# Mutating a nanobody against a Streptomyces YbjN domain-containing protein

The starting design was a 113-residue nanobody (VHH), modelled against helices, a strand and adjoining loops of a YbjN domain-containing protein from an unclassified Streptomyces.

Target sequence: MATFSDTWRQLLHDYAREKDYRYQVSGDTRLLQFSVDNPGRDSVTLLVADIGEMVHFSMTDSGFIPKDKVPLAVAAVNQYNQEHLLPKAYVYENDSGQSDLHGGWTLPGVLEVTPAQFSEIMDWALSVCLELFDWLHEHYGL

Starting nanobody: DVQLQASGGGSVQAGGSLRLSCVASQNVDKFVAMGWYRQVPGSQRERVALIMPVSTKYAGSVEGRFTISRDNAKNSIYLQMNNLKPEDSAVYYCRAMGSDGYWGQGTQVTVSS

Computed backbone of the complex, before any changes:
Amino acid sequence: MATFSDTWRQLLHDYAREKDYRYQVSGDTRLLQFSVDNPGRDSVTLLVADIGEMVHFSMTDSGFIPKDKVPLAVAAVNQYNQEHLLPKAYVYENDSGQSDLHGGWTLPGVLEVTPAQFSEIMDWALSVCLELFDWLHEHYGL
Amino acid sequence: DVQLQASGGGSVQAGGSLRLSCVASQNVDKFVAMGWYRQVPGSQRERVALIMPVSTKYAGSVEGRFTISRDNAKNSIYLQMNNLKPEDSAVYYCRAMGSDGYWGQGTQVTVSS
């Protein structure tokens, strides 16, 4: 039986086709992009990558945090994590020193995941990530 | 290339109820989110309610009075509006969000005092 490390790209591609979501291949990573109506955002991107024995999913919005707001964003995501189990809320700084907001989750690559289970996980995870971004905007203007 | 048809608006006395419907030309469970928005002339559209695959969210001004729901078999979402107030008077629009975003045409709600 194939494991999730072997099947996640096909599962994600099939999920995107079924939902008619925009799907993009970027090297070893995969991206889904959505048009959303979050204030200050017009899209969110889901990035998926295999990191050894784990498959990591991370949703981010279309912009970077202004540098003077980065400490506020760090405090905000910490508050969210104290109040919610999912997603993992975090600020990520890229190699250029720009920071953005993320909602993430990770699944072990050794799992055996069916298409039906994958679809349910994705629907739930997309909902909780969108709730995170809405919460950050509503409570912190982020 | 999704079409959304909103309906169910009308005139009602304060304290009354209305139910808005939005029918999509494709399966509504394929969108990452759908919602109801409203607009008073001269103002920006305001999000009233949002439905996601496993959750809903409401504007504070309507929480407890309005309920968004989805019926996948009918490719529809609904907005049940109870205990209506004159400030709820607006044109109401449905919206679908996926890889692209789509708006329906508006339906007028008028609440008289």

Numbering is sequential along each chain and follows no antibody scheme. CDR1 sat by target K19 and Y21 and reached hydrophobic F34 and L126. CDR2 lay along the acidic target helix spanning D123 to E138, while CDR3 met target D20 to R22 and S35 to D37. All structures and changes in binding came from computation, not experiment.

## P53V, V54A and R95S

Binder P53 rested on target D123, V54 touched W124 and bonded to S127 through its backbone, and R95 formed a salt bridge with D37. The variant scored far below the starting design and had no reliable pose. Lost proline rigidity, packing or charge pairing could each have contributed.

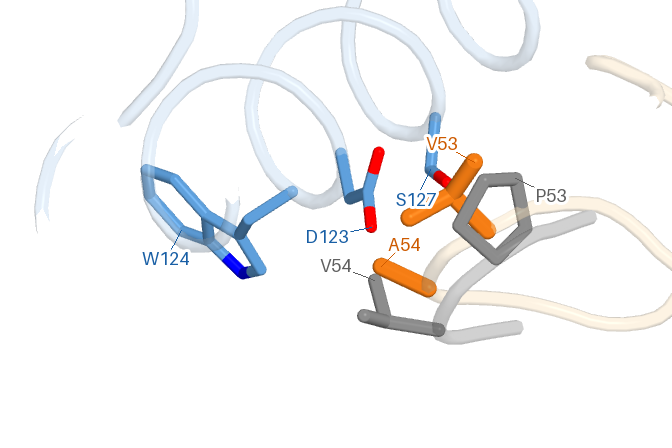
V54A and P53V laid onto the earlier pose near target D123, W124 and S127, with old side chains gray, new ones orange and target residues blue. These views use one predicted model apiece and draw its polar contacts as dashes; the text counts only contacts that most of the models share.

## K30E, V32Y and V54W

Binder K30 contacted target E18, K19 and Y21, V32 lay against F34 and L126, and V54 met W124. Together these mutations were predicted to be very harmful. No dependable pose emerged, perhaps because of aromatic crowding or repulsion near target E18.

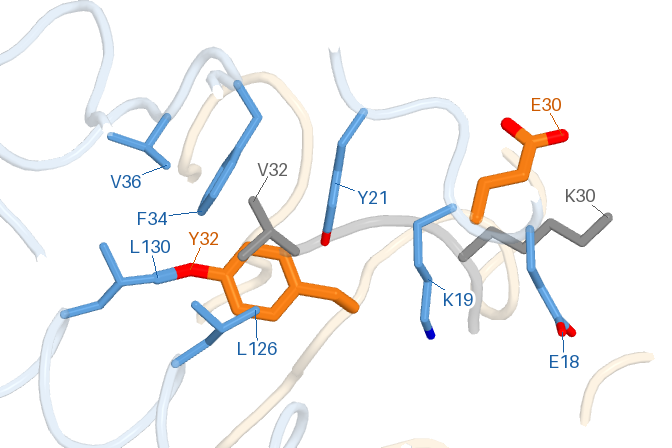
V32Y and K30E with target E18, K19, F34 and L126.

## P53I

This mutation changed only the proline resting on target D123. It came out behind in the prediction, with its placement uncertain. Proline restricts the backbone and may have helped shape CDR2.

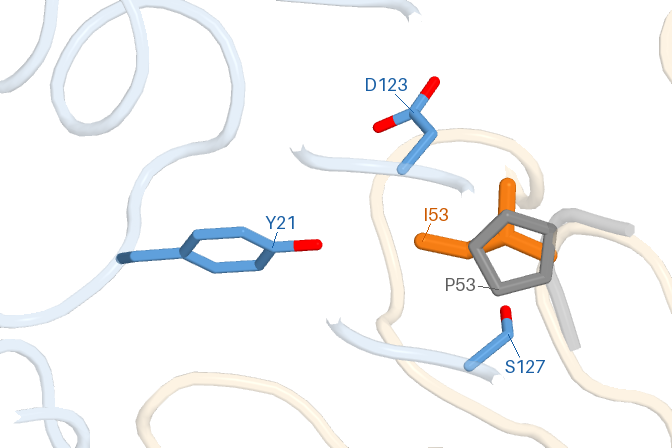
P53I beside target Y21, D123 and S127.

## F31P, G98P and S99E

Binder F31 grazed target Y21, G98 shared a backbone hydrogen bond with S35, and S99 bonded to D20 and R22. The variant fell far behind in the prediction and could not be placed reliably. Proline lacks a backbone NH and might have disrupted the pairing, while glutamate could have repelled target D20.

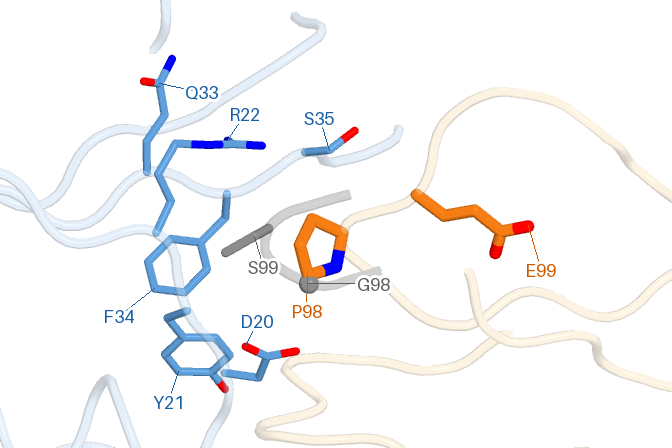
S99E and G98P laid onto the earlier pose near target D20, R22 and S35.

## V32F

Binder V32 nestled against target F34 and L126. Phenylalanine here scored below the running best. The pose was unresolved, but the ring was plausibly too large for this hydrophobic site.

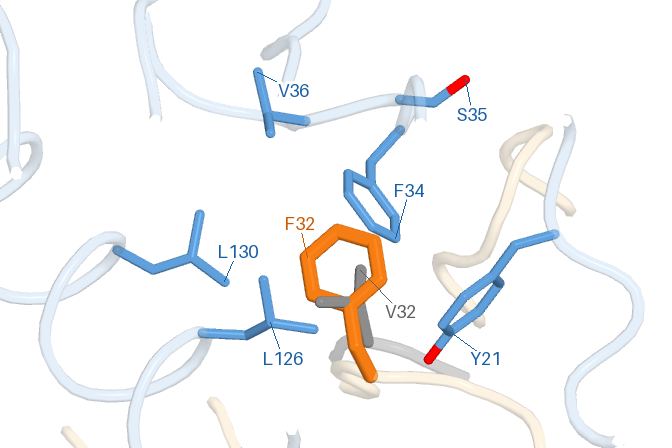
V32F among target F34, L126 and L130.

## G101N

Binder G101 made only glancing contact with target S35. Asparagine was predicted to be harmful and gave no trustworthy pose. So little contact did not explain the loss, though CDR3 may have needed glycine's flexibility.

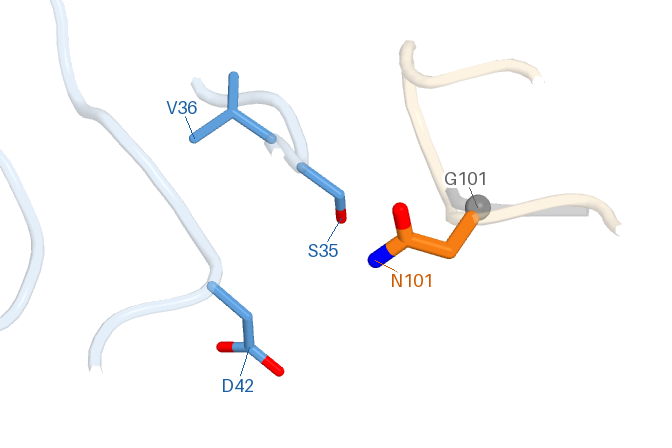
G101N near target S35, V36 and D42.

## D29S and K30R

The backbone of binder D29 bonded to target K19, while K30 touched K19 and bonded to E18 and Y21. The pair was predicted to be harmless but no improvement, and was not kept. Those hydrogen bonds disappeared, R30 still lay against target K19, and binder V54 gained contact with target D123. The lost bonds may have mattered little, or been offset.

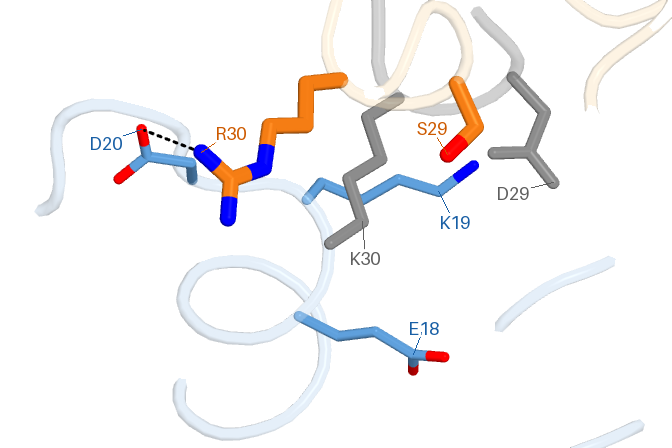
K30R and D29S beside target E18, K19 and D20.

## S99L

Binder S99 touched target Y21 and hydrogen-bonded to the backbone of D20 and R22. Leucine came out behind in the prediction, without a settled pose. Its side chain cannot form hydrogen bonds, which probably made it a poor partner for this loop.

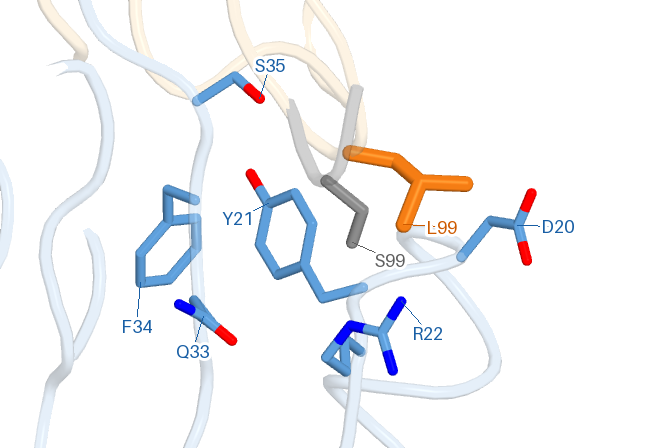
S99L beside target D20, Y21 and R22.

## V32I and R95H

Binder V32 touched target F34 and L126, and R95 paired with D37. This variant scored above the starting design and became the running best. I32 contacted target Y21, F34 and L130. H95 only brushed target D37, whose backbone gained a hydrogen bond from binder Y37. Broader hydrophobic packing or a better fit around D37 could have helped, but neither mutation was tested alone.

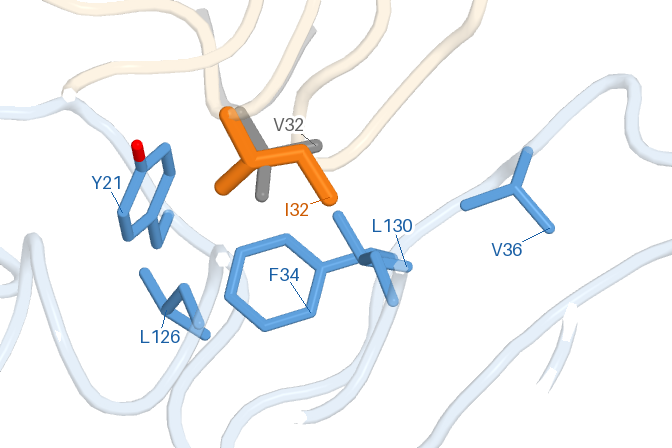
V32I among target Y21, F34, L126 and L130.

## D29S, S55G and M97F

Binder D29 bonded to target K19, S55 bonded to E131, and M97 lay over V36 and D37. The prediction put this variant far behind, with no clear pose. Removing the S55 hydroxyl or replacing flexible methionine with a rigid ring might have been responsible.

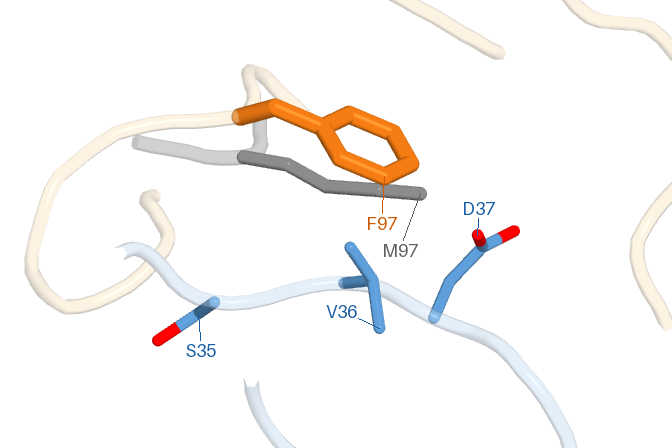
M97F beside target S35, V36 and D37.

## S99N

In the running best, binder S99 touched target Y21 and bonded to R22 and S35. Asparagine was predicted to be helpful and was carried forward. N99 gave up the S35 bond but reached the backbone of both target D20 and R22, and binder I32 gained contact with target L126. The longer polar side chain probably suited the loop's exposed backbone.

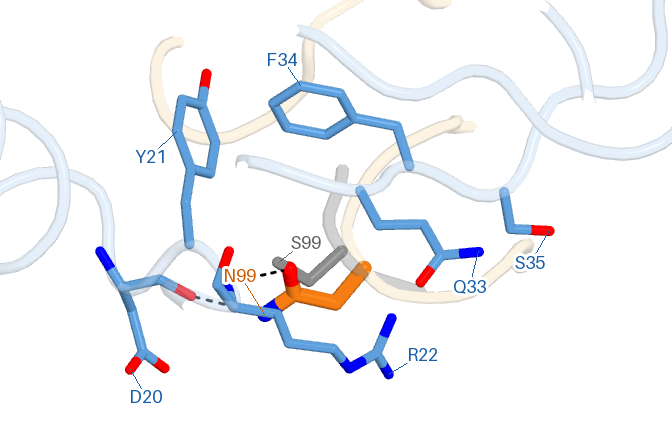
S99N with target D20, Y21, R22 and S35.

## V54K and N99L

Binder V54 lay against target D123 and W124, while N99 bonded to D20 and R22. The variant scored far below the running best. K54 added a salt bridge to target E120, but L99 lost the loop hydrogen bonds and binder D100 lost its salt bridge to target R22. Given the earlier S99L result, leucine likely caused at least part of the drop.

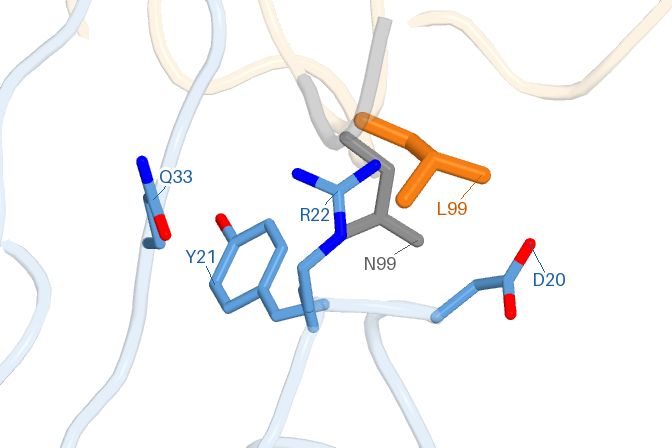
N99L beside target D20, Y21 and R22.

## K30L and P53Q

Binder K30 leaned on target K19, and P53 on D123. Replacing both was predicted to be harmful. Their contacts survived and the Q53 backbone bonded to target S127, although binder I32 lost touch with target L126. These small shifts explained little; losing proline's rigidity may again have mattered.

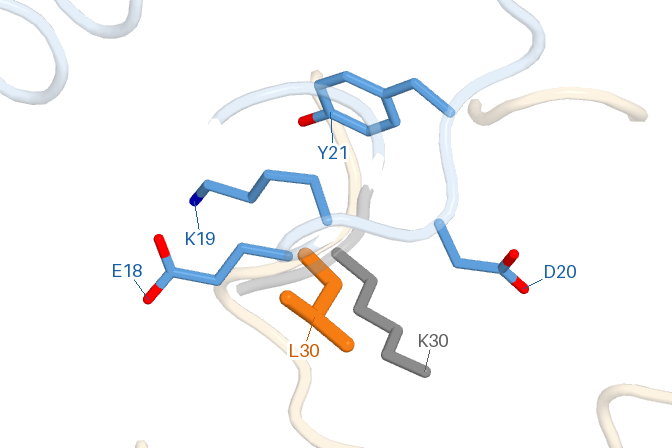
K30L near target E18, K19 and Y21.

## I32V, K57R and G98Q

Binder I32 touched target Y21, F34, L126 and L130, K57 formed salt bridges with D134 and E138, and G98 paired with the S35 backbone. The variant came out ahead in the prediction, and all three mutations were kept.

V32 retained target F34 and L126, and R57 preserved both salt bridges. Q98 kept the backbone pairing while adding contact with target Y21 and a bond to the K19 backbone. Binder Y37 also engaged target D37 more fully. Glutamine's reach offered a plausible explanation, though its effect was not isolated.

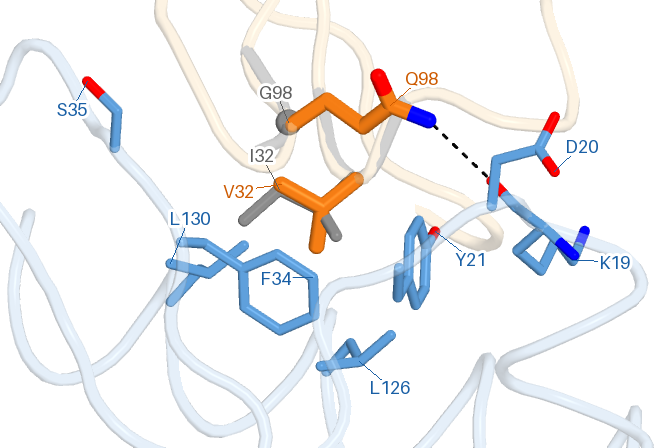
I32V and G98Q with target K19, Y21, F34, S35 and L126.

## D29E, F31I and R57K

Binder D29 bonded to target K19, F31 skimmed Y21, and R57 paired with D134 and E138. The combination was predicted to be very harmful and left the pose uncertain. Lysine had made the same salt bridges earlier, so the CDR1 mutations seemed the likelier cause.

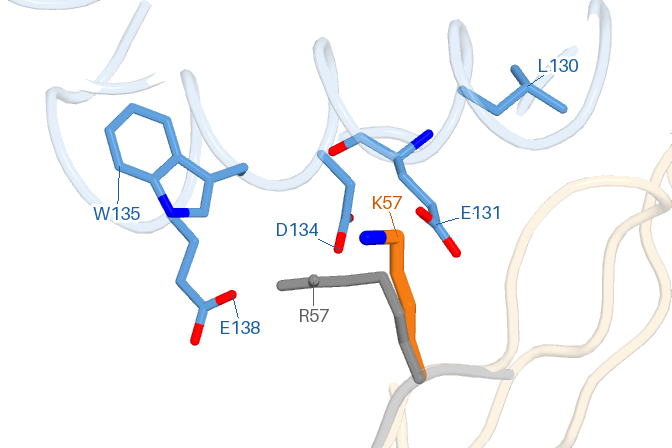
R57K laid onto the earlier pose near target E131, D134 and E138.

## M52Q and Q98L

Binder M52 spread over target S127, L130 and E131, while Q98 engaged K19, Y21 and S35. This variant scored far below the running best and lacked a convincing pose. It may have sacrificed both hydrophobic packing on the helix and the Q98 side-chain hydrogen bond.

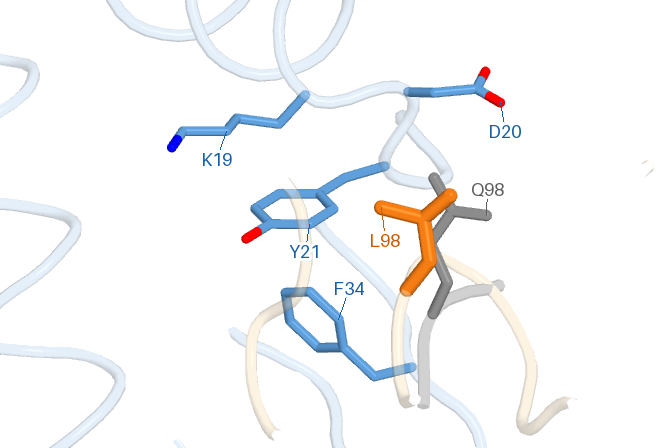
Q98L beside target K19, D20, Y21 and F34.

## V54W

Binder V54 touched target D123 and W124, and its backbone bonded to S127. Tryptophan came out behind in the prediction. Of those contacts it kept only W124, although binder V32 gained target L130 and R57 gained a salt bridge to E131. The large ring may have shifted CDR2 along the helix.

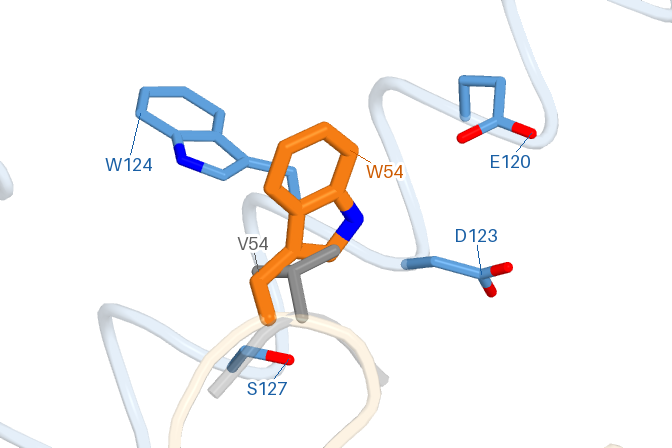
V54W with target E120, D123, W124 and S127.

## F31Y and V32I

Binder F31 scarcely reached target Y21, and V32 sat against F34 and L126. The pair scored far below the running best, with no reliable placement. Isoleucine had been accommodated earlier, which cast suspicion on the added hydroxyl of Y31, though the surrounding binder residues had also changed since then.

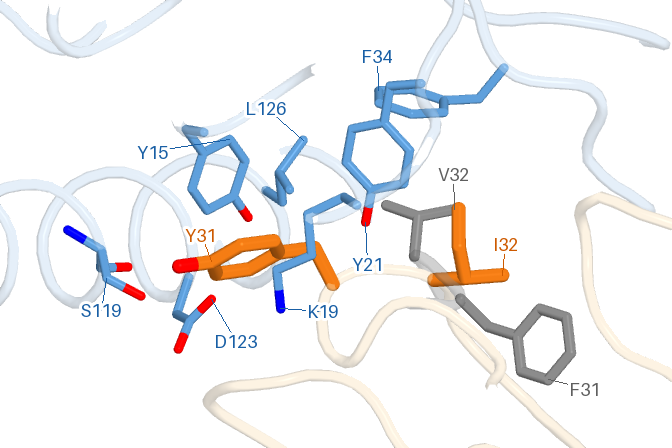
F31Y and V32I laid onto the earlier pose near target Y21, F34 and L126.

## The final design: K57R, R95H, G98Q and S99N

The best design overall emerged from the I32V, K57R and G98Q variant, which restored the original V32. It came out far ahead of the start in the prediction, with moderate confidence in its modelled interface.

Final nanobody: DVQLQASGGGSVQAGGSLRLSCVASQNVDKFVAMGWYRQVPGSQRERVALIMPVSTRYAGSVEGRFTISRDNAKNSIYLQMNNLKPEDSAVYYCHAMQNDGYWGQGTQVTVSS

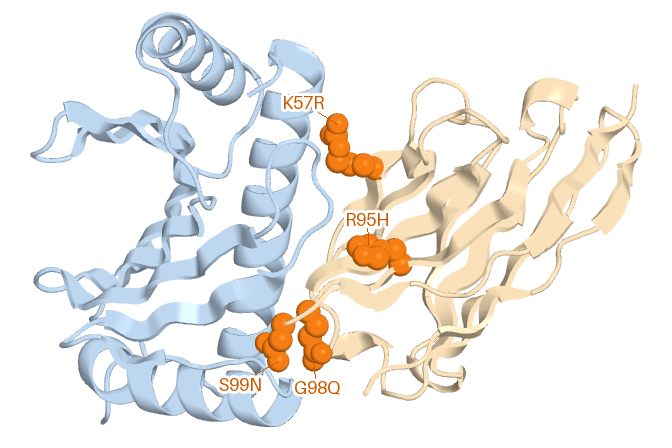
The final complex, with the target pale blue, the binder pale orange and side chains that differ from the start as orange spheres.

## What the predictions favored

In CDR3, the predictions favored polar amides at binder positions 98 and 99, bonding to the target backbone at K19, D20 and R22. These accompanied backbone pairing with target S35 and a salt bridge from binder D100 to target R22. A salt bridge from position 95 appeared dispensable.

Along the acidic helix, the favored binder packed with M52, P53 and a compact V54, hydrogen-bonded through S55, and held a positive charge at 57 facing target D134 and E138. The patch around target F34 suited valine or isoleucine at binder position 32.

Single mutations argued against bulky aromatics at binder positions 32 and 54, leucine at 99, isoleucine at 53 and asparagine at 101. The predictions also favored retaining binder F31, although it was only ever changed alongside other residues.